A nanobody against ribulose-phosphate 3-epimerase

The site on ribulose-phosphate 3-epimerase from Candidatus Kaiserbacteria posed a problem of mixed chemistry. Built mostly from loops, it set nonpolar side chains among carboxylates, lysines and exposed backbone, so a binder had to cover greasy surface without stranding polar groups away from water. All structures and effects on binding described here came from computation rather than measurement.

Target sequence: MRDKTLEIIPTCVPRSAADLAQSAHAISSFSSSIHIDIVDGIFAPSYTWPYTKNGVFEDFDLSSVSGLSAEIHLMVEEPREIGLQFARAGASRILGHVEAFDSENDAHSALYAWRRSDVREVGLGILMGTPLEVLEHHMLIVDVVHVMTIASIGKQGIPYDKNAPARVAEFHRHHPEVMISVDGGVSASNIEELARAGASRFCVGSAIVKAADPAKEYARLKTLAQKAIE

Starting nanobody: QVQLQESGGGLVQAGGSLRLSCAASGRDIIILQMGWYRQAPGKERELVATISNSGSTNYADSVRGRFTIARDNAKNTVYLQMNSLNPEDTAVYYCNAEVVRRGNWKLKNYWGQGTQVTVSS

Residues were numbered sequentially along each chain, not by an antibody convention. Each mutant was made from, and compared with, the best design so far, called the template.

1. Q33F, in CDR1, strengthened the modelled interaction. The glutamine had hydrogen-bonded to target Ser152 and Lys155, whereas the phenyl ring lay against those residues and also Ala151 and Ile158. Binder Asn58 lost its contact with target Ile158. Covering this partly nonpolar patch was apparently worth more than the hydrogen bonds, and the mutant became the template.

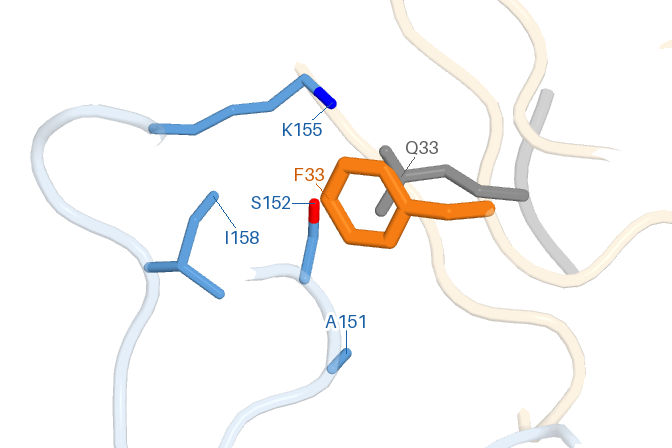
Q33F beside target Ala151, Ser152, Lys155 and Ile158, with the old side chain gray, the new one orange and target residues blue. In every panel, a dashed line is a polar contact in that particular model; the text goes by what most predictions agree on, which may be fewer bonds.

2. K106R, in CDR3, left predicted binding about the same. Arginine preserved the lysine's salt bridges to target Glu77 and Asp102 and hydrogen-bonded to the backbone of Ala100, where lysine had only rested. Binder Asn96 also gained a hydrogen bond to target Lys155. These additions brought no clear benefit, and the template kept lysine.

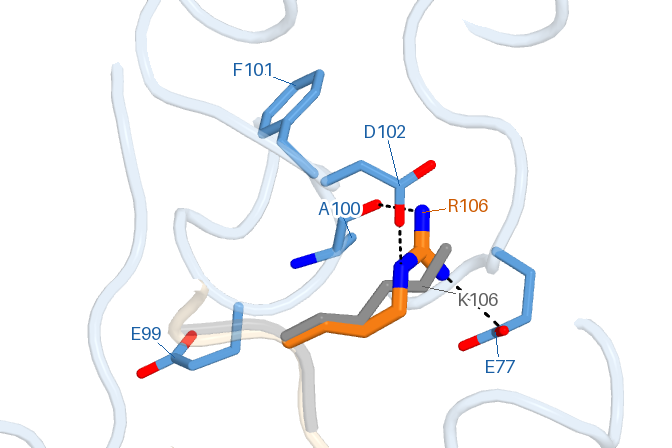
K106R with target Glu77, Ala100 and Asp102.

3. With V100H, in CDR3, predicted binding was far weaker. Valine had only grazed target Glu99, and histidine found no steady partner. The losses lay elsewhere: binder Ile30, Lys106 and Leu107 parted from target Pro131, Glu77 and Leu127, respectively, although binder Trp111 gained contact with target Pro45. The larger, more polar ring may have unsettled the surrounding loops. Valine stayed.

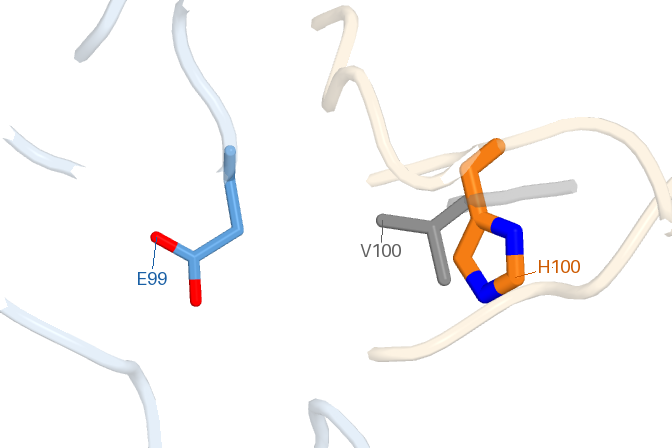
V100H with target Glu99.

4. S56T, in CDR2, came out ahead in the prediction. Serine had brushed target Asp161 and Asn163, and threonine met Pro159 and Asp161 just as lightly, so the contacts did not explain the gain. Threonine's branched side chain might have steadied the loop while retaining a hydroxyl. The substitution was carried forward.

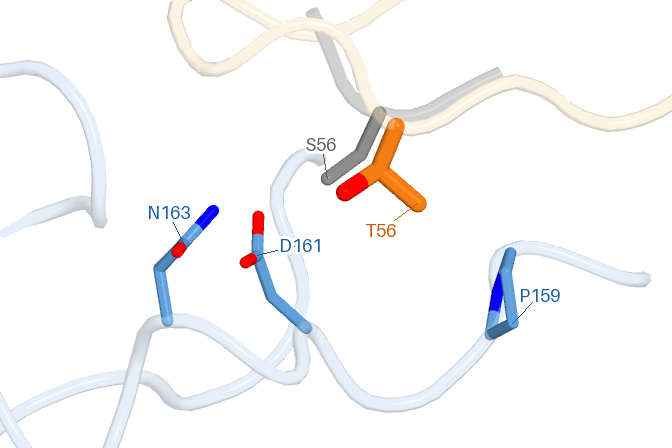
S56T with target Pro159, Asp161 and Asn163.

5. V100I made no appreciable difference to the modelled interaction. Isoleucine settled against target Thr130, whereas valine had merely skimmed Thr130 and Glu99. Considered alongside histidine, this suggested that the position tolerated some growth if the side chain remained branched and aliphatic. The template was unchanged.

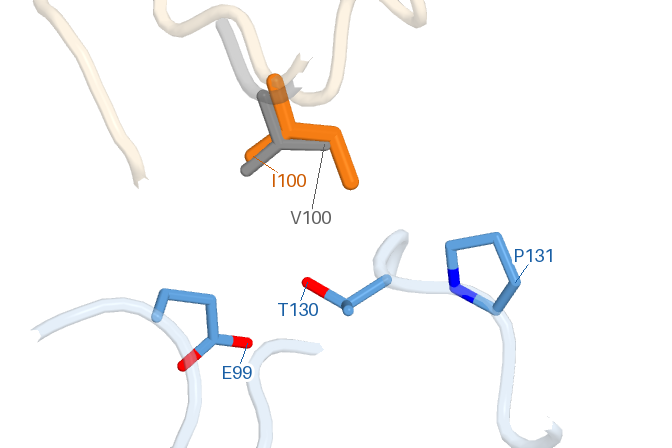
V100I with target Glu99, Thr130 and Pro131.

6. T56R weakened predicted binding. In place of threonine's glancing contacts, arginine hydrogen-bonded to the backbone of target Tyr160 and lay against Asp161 without forming a salt bridge. Binder Lys106 also picked up target Phe101. Ordering a long, charged side chain may have cost more than these contacts returned, and threonine was retained.

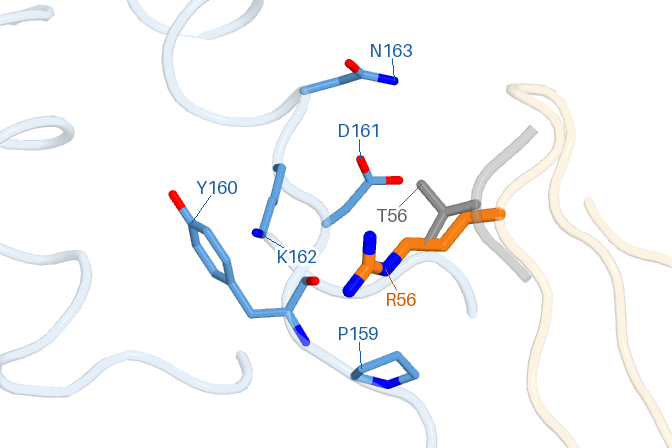
T56R with the target segment from Pro159 to Asn163.

7. N58D/K106H, spanning CDR2 and CDR3, fell far behind in the prediction. Binder Asp58 still touched target Pro159 but lacked the asparagine's hydrogen bond to the Gly157 backbone. Binder His106 contacted target Ala100 and hydrogen-bonded to Glu77 and Asp102, where lysine had made salt bridges. Loss of the amide donor, of the positive charge, or of both could have been responsible. Neither substitution was kept.

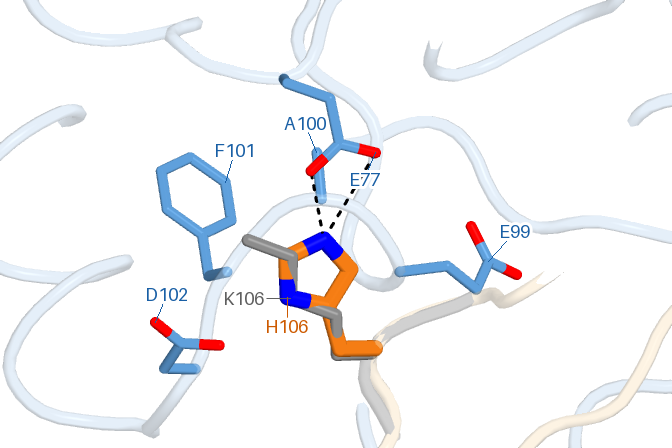
K106H with target Glu77, Ala100 and Asp102.

8. For S52G/K106R, again in CDR2 and CDR3, the modelled interaction grew stronger. Serine had lightly touched target Ala151 and Asp161, while glycine grazed only Ala151. Arginine maintained the salt bridges to target Glu77 and Asp102 and added its bond to the Ala100 backbone, and binder Arg102 regained a salt bridge to target Glu133 seen in the starting design. K106R alone had been neutral on an earlier template, which pointed to glycine or the combination, but S52G was never tested separately. Both entered the template.

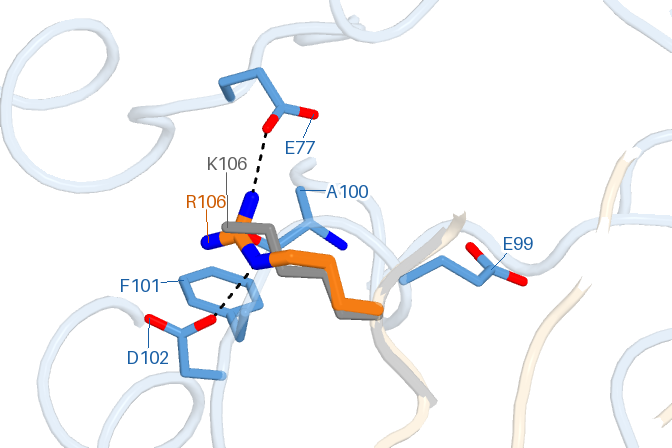
K106R with target Glu77 and the segment from Glu99 to Asp102.

9. G52M made predicted binding much weaker. Methionine pressed against target Met128 and Ala151, and new contacts to target Lys155 and Glu77 appeared elsewhere. However, binder Ile30, Leu32 and Asn53 lost their hold on target Pro131, Leu127 and Gly129, respectively. The long side chain plausibly acted as a wedge where glycine had allowed a close approach. Glycine remained.

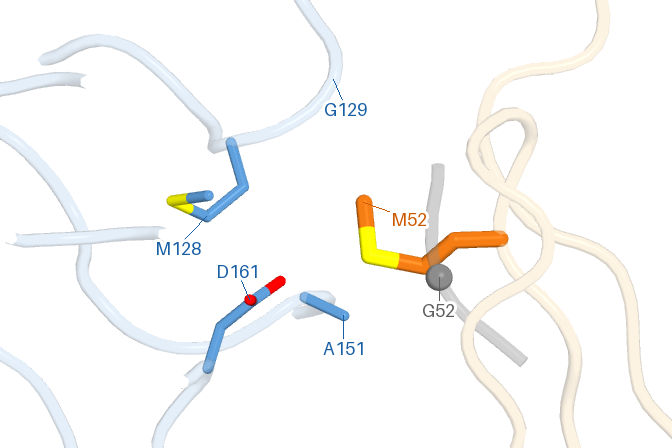
G52M with target Met128, Gly129, Ala151 and Asp161.

10. N58A/L107I, in CDR2 and CDR3, came out behind in the prediction. Alanine stayed against target Pro159 but gave up the hydrogen bond to Gly157. Isoleucine preserved the leucine's backbone pairing with target Glu99 and its contact with Phe43, yet leaned on Glu99 instead of Leu127. Either the missing amide or the shifted branch point might have accounted for the decline, and the pair was dropped.

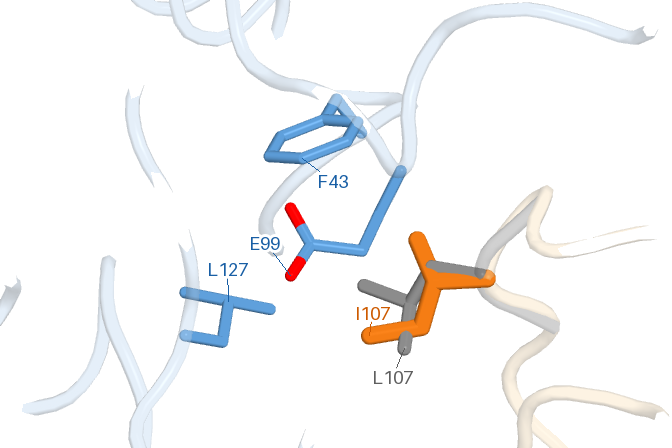
L107I with target Phe43, Glu99 and Leu127.

11. The modelled interaction became far weaker with I30F, in CDR1. Phenylalanine rested on target Pro131 as isoleucine had, but the salt bridge from binder Arg102 to target Glu133 disappeared. The broader ring perhaps disturbed the neighboring fit, although the contacts only partly explained so large a loss. Isoleucine was kept.

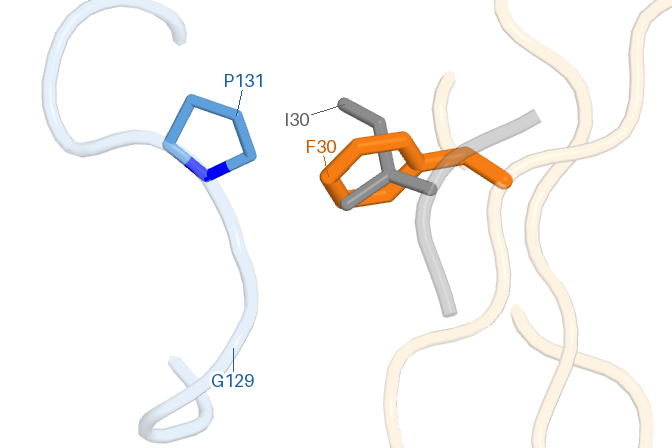
I30F with target Gly129 and Pro131.

12. E98Q, in CDR3, gave weaker predicted binding. The amide kept the glutamate's hydrogen bond to target Ser152 but forfeited the salt bridge to Lys155, which gained a hydrogen bond from Tyr37 of the binder framework. Because the side chains were nearly identical in shape, the missing charge was the likeliest cause. The template retained glutamate.

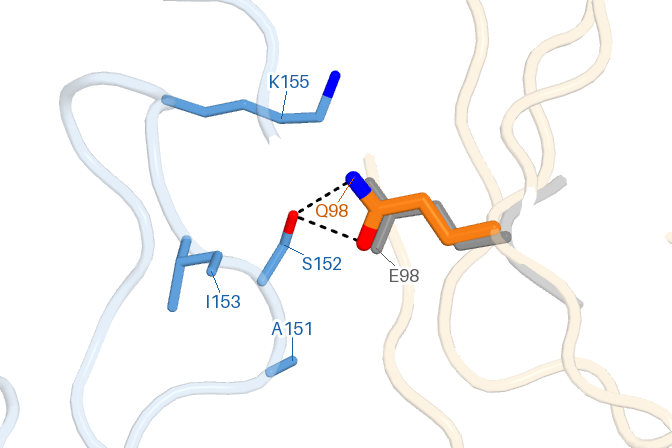
E98Q with target Ser152 and Lys155.

13. N104H, in CDR3, finished about level with the template in the prediction. Asparagine had made only marginal contact with target Phe101 and Asp102, and histidine made none that persisted. The position seemed peripheral to recognition, and the substitution was not adopted.

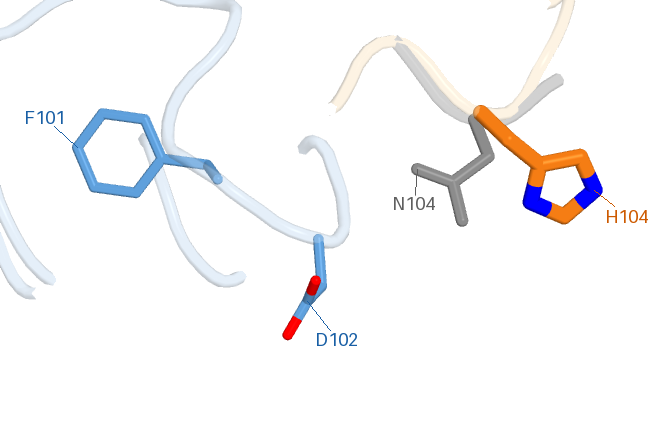
N104H with target Phe101 and Asp102.

14. I30R/L107I, in CDR1 and CDR3, greatly weakened the modelled interaction. Arginine left target Pro131 and found no stable partner, while isoleucine held on to target Glu99 but lost Phe43 and Leu127. The nanobody shifted, separating its Leu32 from target Leu127 and Gly129 and its Phe33 from target Ile158. New contacts with target Pro45, Lys155 and Ile158 did not compensate. A charge on a nonpolar patch was a plausible cause, but neither substitution was tested alone, and both were discarded.

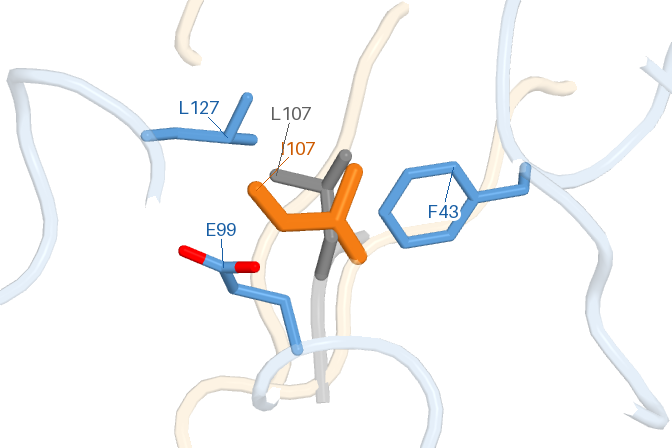
L107I beside target Phe43, Glu99 and Leu127.

The best design was mutant 8, which carried Q33F/S52G/S56T/K106R. Its predicted binding was far stronger than that of the starting nanobody, and its interface was modelled with confidence.

Final sequence: QVQLQESGGGLVQAGGSLRLSCAASGRDIIILFMGWYRQAPGKERELVATIGNSGTTNYADSVRGRFTIARDNAKNTVYLQMNSLNPEDTAVYYCNAEVVRRGNWRLKNYWGQGTQVTVSS

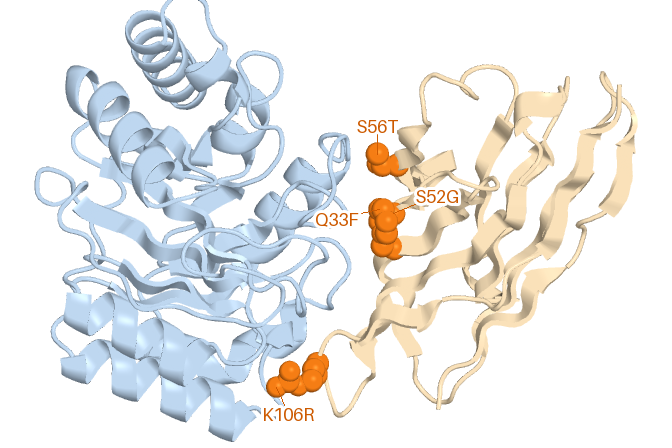
The whole final complex, with the target pale blue, the binder pale orange and the side chains that differ from the start as orange spheres.

Overall, the predictions favored well-fitted nonpolar side chains over the target's loops: binder Phe33 against target Ala151 and Ile158, binder Ile30 on target Pro131, and binder Leu107 against target Phe43 and Leu127. Binder Leu32 and Trp105 extended this surface but were never varied. Around it, the favored designs matched charges, with binder Glu98 opposite target Lys155, binder Arg102 opposite target Glu133, and lysine or arginine at binder position 106 facing target Glu77 and Asp102. In CDR2 they carried glycine at 52, hydroxyls from Ser54 and Thr56 directed at target Asp161, and an amide at 58 for the target's Gly157 backbone.

The predictions disfavored bulky replacements at binder positions 30, 52 and 56, histidine at 100, and removal of a paired charge. An added contact was by itself a poor guide to predicted strength, and most of the largest setbacks came with lost packing along the target loop from Leu127 to Pro131.